# Substitutions in an antibody Fv against a BON domain protein

The starting design is an antibody Fv modelled against a BON domain-containing protein from Burkholderiaceae. All structures and binding effects here are computed, not measured.

Target: MAGAHAQMAGSDAEPTTAVSGTADKKALKAANRKFQKTVMRSLSQTRGLDASNILVVARGAVVTLAGSVPKAEQVELAVSTARAVSGVSEVRNDLTIRPEGL

Starting design: VH: QVQLQQSGPRLVRPSQTLSLTCAISGDSISRSGSEWSWIRQSPSRGLEWLGRTNYHSRWINDYAVSVKSRITVNPDTSRNQFTLQLNSVTPEDTALYYCARILRYTSSSNTEALYYWGQGTLVTVSS VL: QSALTQPASVSGSPGQSITISCTGTSSNIGFGFPVNWYQQHPDKAPKVLLYEGSKRASGVSSRFSGSKSGNTASLTISGLQAEDQADYHCSSLTITLTPVFGGGTKLTVL

Predicted structure:
Amino acid sequence: MAGAHAQMAGSDAEPTTAVSGTADKKALKAANRKFQKTVMRSLSQTRGLDASNILVVARGAVVTLAGSVPKAEQVELAVSTARAVSGVSEVRNDLTIRPEGL
Amino acid sequence: QVQLQQSGPRLVRPSQTLSLTCAISGDSISRSGSEWSWIRQSPSRGLEWLGRTNYHSRWINDYAVSVKSRITVNPDTSRNQFTLQLNSVTPEDTALYYCARILRYTSSSNTEALYYWGQGTLVTVSS
Amino acid sequence: QSALTQPASVSGSPGQSITISCTGTSSNIGFGFPVNWYQQHPDKAPKVLLYEGSKRASGVSSRFSGSKSGNTASLTISGLQAEDQADYHCSSLTITLTPVFGGGTKLTVL
């Protein structure tokens, strides 16, 4: 919502700081996407977990699991799997349970 | 107490394979959540992580980009050890090599069981 | 070319407090990945001192403390003692969850 934007550095001719600030934001977005994929890969490789409807959202090292799993025991498995990924500082659970086929 | 004991040759010729072994006592190599790494140290490069093997429902290996074309790290559960193979070595691979246990995830009060280093093996690569 | 930047050396007198910095980027320390600190005496393997930024390993004195702000982690040693003379290394993770180390800091106790 609010925050520092690349444009705040556009007319300031001291370019290393301004360019660094803009590059840092792009790098952070790319880092978030790559980290999300890493966590998702760990979930997908976990035996007994149907990760096909799980959405992983990372804001830095804080990971939110959203979407659904078909069985209640898979909620705890998904959270514990995400928490076991090195670098994850916190897992927030927003999963719901949605049985398959009905 | 967990101990990591290293073994392997200390002199390797250029273009050959550097091979080291790390034997583990006091814990199982297949304990879930543990990361078993090779790290090297030289005056010019400091500490440099090379690669790891870890067990989480299956064995997973990760390698540093700088060596990933030449490195293999293998667990051996029957002997409770893991190995480093670094192919096509040059004199720039001369370093003090460590195996280390690094826990992938931890909140335990038993911190020493989580982080252990072997004694180090100085490997010289020269003709 | 260390991924994390540490001063090459720091010195202090017995009884003083000193701080060793470890600066990374928004993709490692600034992303929120844990920082570990290792103490290494001459001819010895590194030994973990602090993990996950500020948690002390078993048997480590409370004189050692850690903090983090933005892209920089800091190790503070209070009540400096001669036995604290050693090399100090920081580490964190890359976004692919592989370890990266700082270049190391030699602490001299004068």

HC and LC mark the binder's heavy and light chains, each numbered sequentially.

The light chain makes most of the initial contact. In CDR-L1, LC F31 sits between a target helix (L28, A31, N32, F35) and the G60–A61 loop, while LC F33 spans target F35 and G87. CDR-L3 meets the same helix and target S86, and HC R104 in CDR-H3 rests against target A84 and S86. Each design is built on the best so far, which I call the template.

## Design 1

If HC R104Q, HC Y105V, LC G32K and LC I95M go ahead, the template is predicted to be the far better binder. In the template, HC R104 meets target A84 and S86, LC I95 meets target A31, and the other two positions are peripheral. The variant cannot be placed reliably, so its contacts offer no explanation.

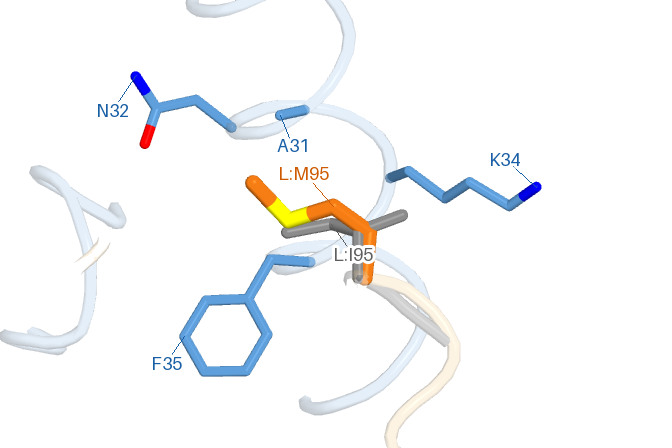
LC I95M is overlaid on the template's pose near target A31, N32, K34 and F35, with the old side chain gray, the new one orange and the target blue. Here and below, any dashes link polar atoms that lie close in one sampled model; only those that persist from model to model count as bonds in the text.

## Design 2

If HC R104F, LC S26E, LC F33Y and LC I95M are applied, predicted binding goes down. HC 104 loses its charge, LC 26 gains one near target L28, and LC 33 adds a hydroxyl beside target F35 and G87. With no dependable pose, I can't single out a cause.

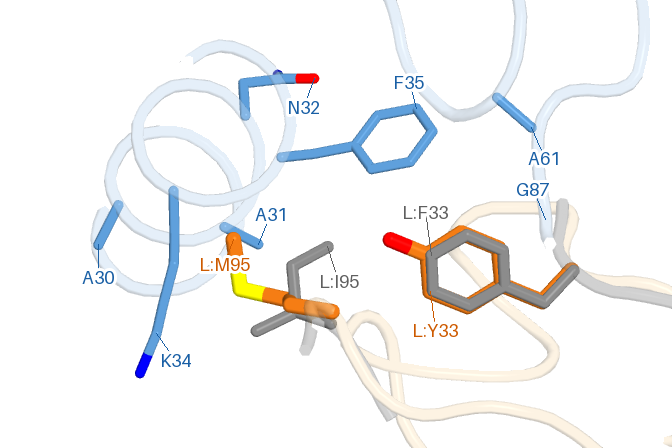
LC I95M and LC F33Y are overlaid on the template's pose near target A31, K34, F35, A61 and G87.

## Design 3

The way I see it, HC R58K, LC S26D, LC F31L and LC L97I add up to a predicted loss, so the template stays. Leucine may fill the space between the target's helix and loop less well than the LC F31 ring, but the pose is too uncertain to confirm that.

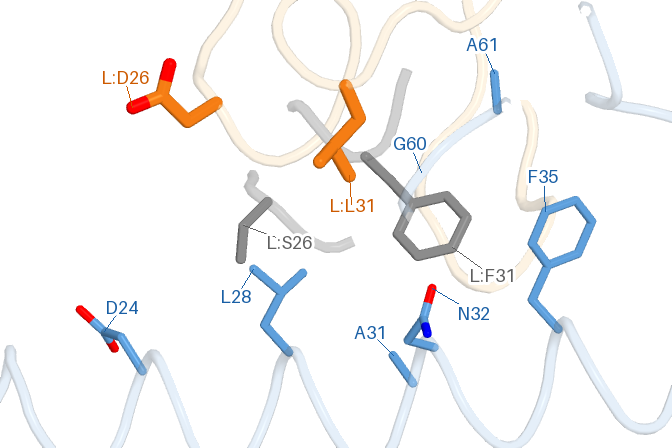
LC F31L and LC S26D are shown with target D24, L28, N32, F35 and G60.

## Design 4

With HC H56Q, LC S26Y, LC F31Y and LC L97G in place, the modelled binder appears to outbind the template by a wide margin, and it becomes the new template.

LC Y31 keeps most of the phenylalanine's packing and trades a backbone hydrogen bond with target A61 for bonds to target N32 and the G60 backbone. Tyrosine suits a greasy site with a polar rim. LC Y26 reaches target A27 and A31, where serine only grazed L28. LC G97 gives up leucine's packing against target F35, T38 and S86, and HC Q56 remains marginal.

The pose also shifts, letting the LC I95 backbone bond to target T38 and HC R58 to the target Q45 backbone. The credit belongs to the whole set.

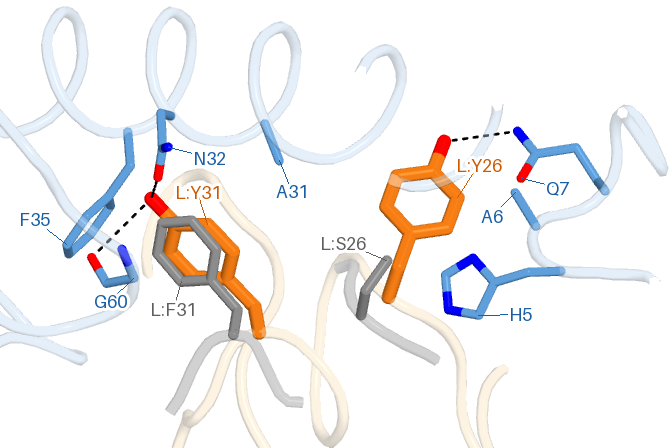
LC F31Y and LC S26Y are shown with target residues including A31, N32, F35 and G60.

## Design 5

If LC L93S goes ahead, the template is expected to be outperformed. Leucine only leans against target S86, whereas serine hydrogen-bonds to S86 and the G87 backbone. This polar loop seems to prefer a small hydrogen-bonding partner. Elsewhere, LC F33 gains target A61 and LC Y26 loses target A31. The substitution carries forward.

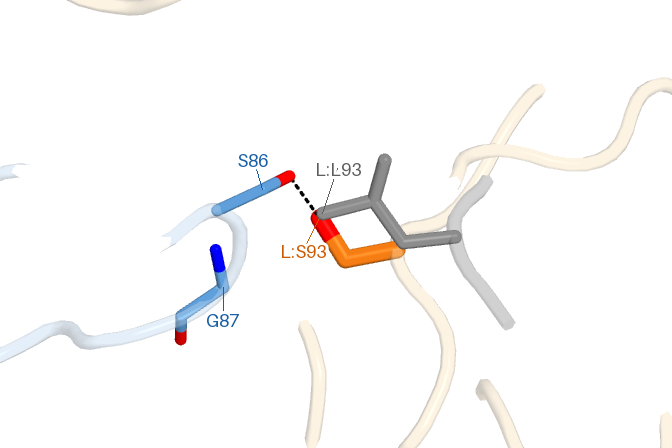
LC L93S is shown beside target S86 and G87.

## Design 6

If HC N54R, HC R58P, HC I60Q and HC R104K are applied, computed binding goes up, and all four join the template.

HC R104 had only fleeting contacts by this point, but lysine lies against target A84 and bonds to the R83 backbone, plausibly because a helix end offers carbonyls to its amine. In CDR-H2, HC R54 newly reaches target A84, HC P58 exchanges target Q45 for R47, and HC Q60 loosens the contact with target Q45. The unchanged HC Q56 now bonds to target S80 and T81. Any of these could contribute.

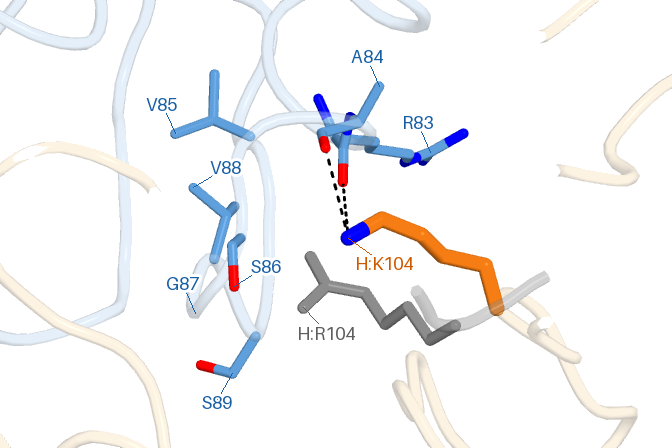
HC R104K is shown against target R83 through S89.

## Design 7

As I read it, LC Y31F alone is a predicted loss. The ring still meets target A31, N32, F35 and G60, but the hydrogen bonds to N32 and the G60 backbone vanish. LC Y26 also loses target D24. Since only a hydroxyl is removed, I infer that it helps anchor CDR-L1. Tyrosine stays.

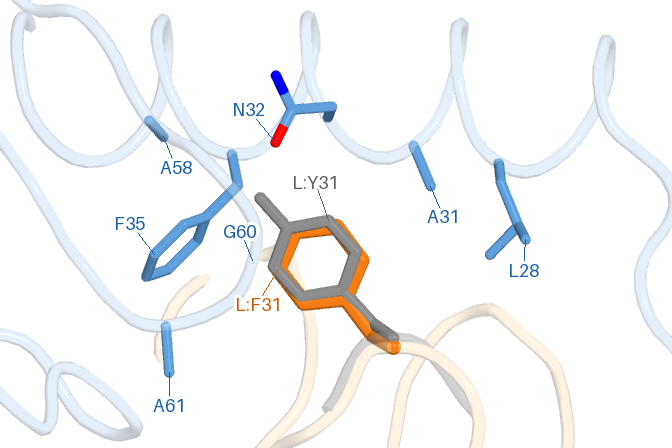
LC Y31F is shown among target A31, N32, F35 and G60.

## Design 8

With HC E112I, LC Y26S, LC Y31F and LC P34Y in place, the binder is predicted to underperform the template. LC F31 again lacks tyrosine's hydrogen bonds, LC S26 gives up the hold on target D24, A27 and L28, and HC I112 loses target S86. LC Y34 only brushes target S89 in the shifted pose. LC Y31F may be enough to explain the drop.

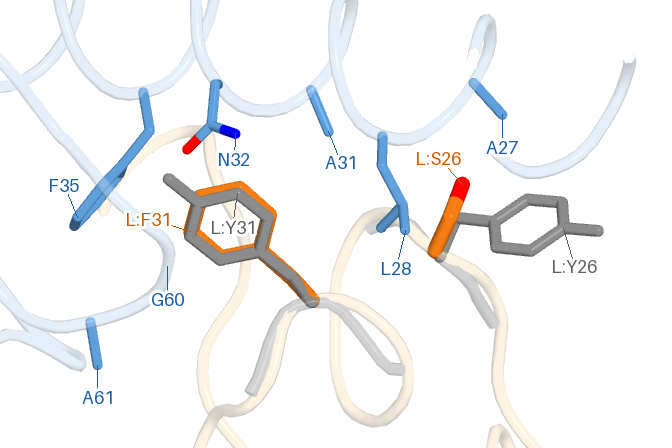
LC Y31F and LC Y26S are shown with target A27, L28, N32, F35 and G60.

## Design 9

If HC Q56E, HC E112S, LC Y31T and LC T96S go ahead, the template is expected to remain the better binder by far. No trustworthy pose emerges. Threonine is probably too short to replace LC Y31, and the HC substitutions alter the partners of target S80, T81 and S86, so the damage may be shared.

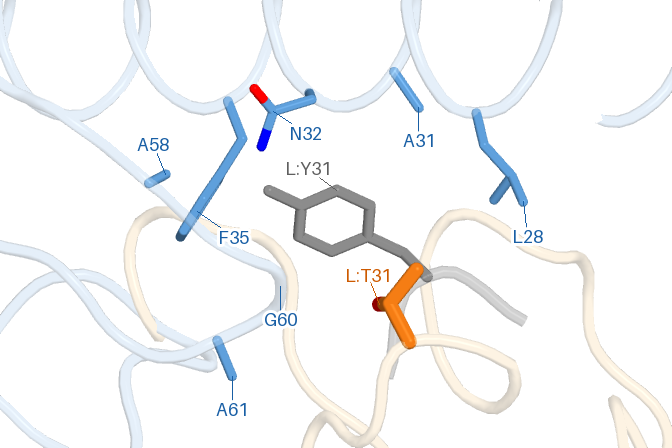
LC Y31T is overlaid on the template's pose near target A31, N32, F35 and G60.

## Design 10

If HC N110L, LC I95G, LC G97M and LC P99T are applied, predicted binding stays about flat, and the template is kept. LC G95 retains the backbone bond to target T38 but loses isoleucine's packing against A31, K34 and F35. HC L110 loses target S89, and LC T99 eases off target S86. Meanwhile LC M97 fills in against target T38, V85 and S86, which may offset those losses.

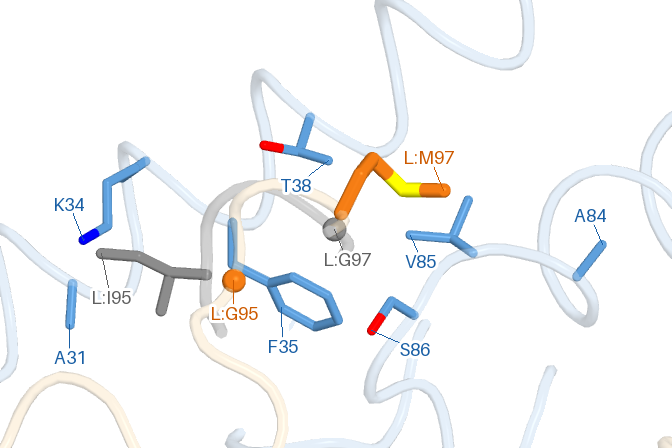
LC I95G and LC G97M are shown with target K34, F35, T38, V85 and S86.

## Design 11

To my eye, HC Y105P, HC E112N, LC Y31F and LC T96G amount to a loss in modelled binding. HC N112 still bonds to target S86, and LC 96 stays peripheral. However, HC P105 loses target R83 and neighbouring HC K104 lets go of target R83 and A84, perhaps because proline reshapes the loop. The LC Y31 hydrogen bonds are missing too.

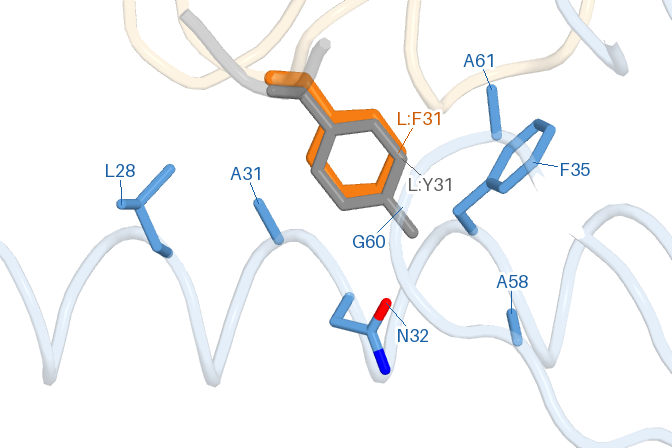
LC Y31F is shown near target L28, N32, F35 and G60.

## Design 12

With only LC T96G in place, the modelled binder appears to underperform the template. Both residues merely skim target T38 and R41, so local contacts don't explain it. Glycine may loosen CDR-L3, and LC Y26 does trade target D24 for A31, but any link is a guess.

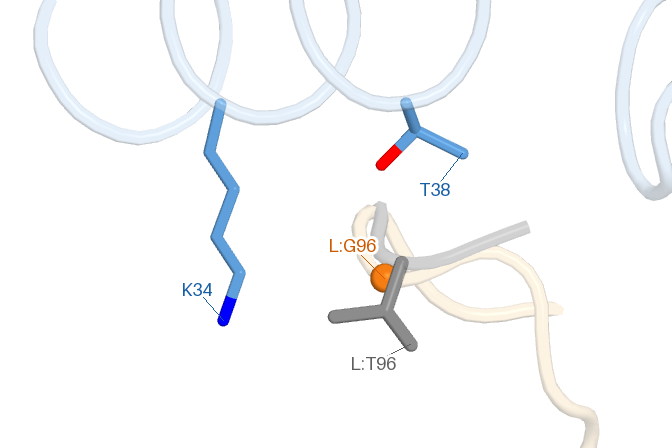
LC T96G is shown beside target K34 and T38.

## Design 13

If HC P58N, HC Y105F, LC Y26F and LC Y31E go ahead, the template is predicted to bind far better. The variant's placement is unresolved. I suspect glutamate is costly in the ring's site beside target F35. LC F26 also lacks a hydroxyl for target D24, and the HC substitutions change the partners of target R47 and R83.

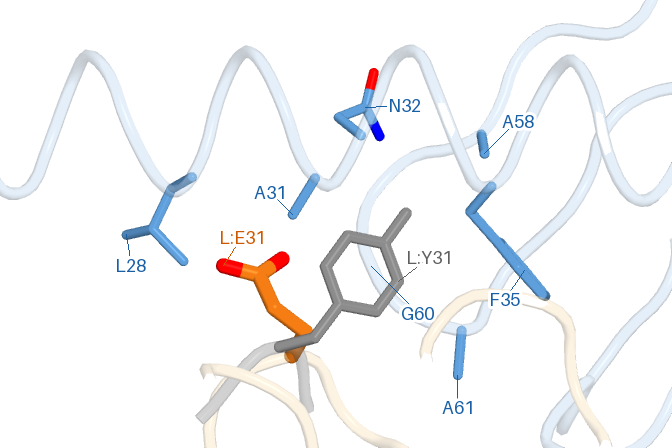
LC Y31E is overlaid on the template's pose near target A31, N32, F35 and G60.

## Design 14

If HC E112V is applied, computed binding stays roughly level, and the template is unchanged. Valine loses glutamate's hydrogen bond and packing with target S86, and HC K104 and HC Y105 lose packing against target A84 and R83. These contacts seem dispensable, perhaps because stripping water from a carboxylate costs about what its bond returns.

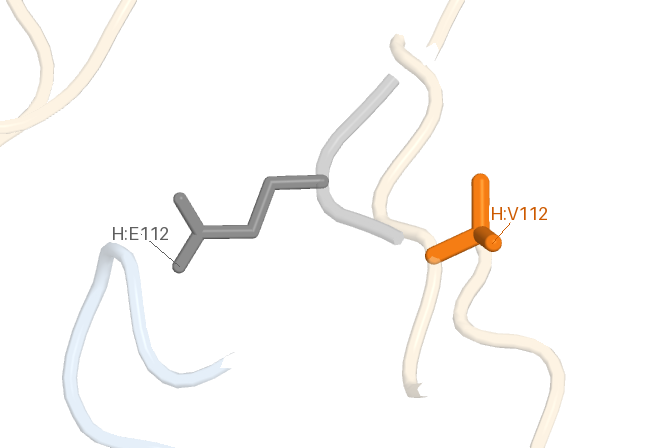
HC E112V is shown with the template overlaid on the new pose and no target residue close enough to draw.

## Design 15

The way I see it, HC Q56Y, HC Y105E, LC Y31L and LC S93T are a large predicted loss. In a shifted pose, LC L31 regains the backbone bond with target A61 but loses N32, F35 and the bond to G60. LC T93 touches target S86 without serine's hydrogen bonds, possibly hindered by its extra methyl. HC Y56 leaves target L77, S80 and T81 for A84, and HC E105 loses target R83. No single cause can be isolated.

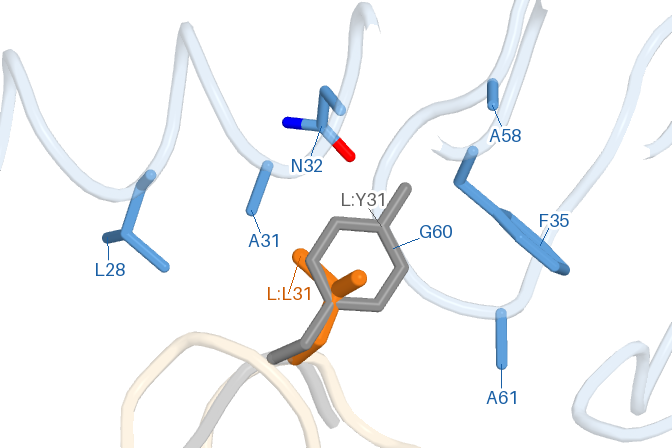
LC Y31L is shown with target A31, N32, F35, G60 and A61.

## The best design and what the target wants

Design 6 is the best overall, predicted to bind far better than the start. It carries HC N54R, H56Q, R58P, I60Q and R104K, plus LC S26Y, F31Y, L93S and L97G.

Final design: VH: QVQLQQSGPRLVRPSQTLSLTCAISGDSISRSGSEWSWIRQSPSRGLEWLGRTRYQSPWQNDYAVSVKSRITVNPDTSRNQFTLQLNSVTPEDTALYYCARILKYTSSSNTEALYYWGQGTLVTVSS VL: QSALTQPASVSGSPGQSITISCTGTYSNIGYGFPVNWYQQHPDKAPKVLLYEGSKRASGVSSRFSGSKSGNTASLTISGLQAEDQADYHCSSSTITGTPVFGGGTKLTVL

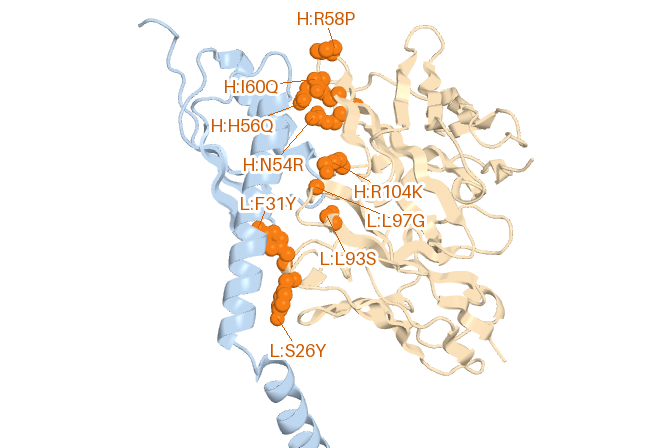
The final complex shows the target in pale blue and the binder in pale orange, with side chains that differ from the start as orange spheres.

The predictions favor packing around target F35, edged with well-placed hydrogen bonds. Single substitutions support tyrosine at LC 31, bonding to target N32 and G60, and a small serine at LC 93, bonding to target S86 and G87.

Less directly, they favor tyrosine at LC 26 beside target D24, hydrophobic LC F33 and LC I95 against target F35, a neutral amide at HC 56 for target S80 and T81, and basic HC R52, R54 and K104 around target R83 and A84.

HC 112 tolerates valine, and CDR-L3 packing appears open to some redistribution. The predictions argue against removing the ring or hydroxyl at LC 31 and against glycine at LC 96, even though that position makes little direct contact.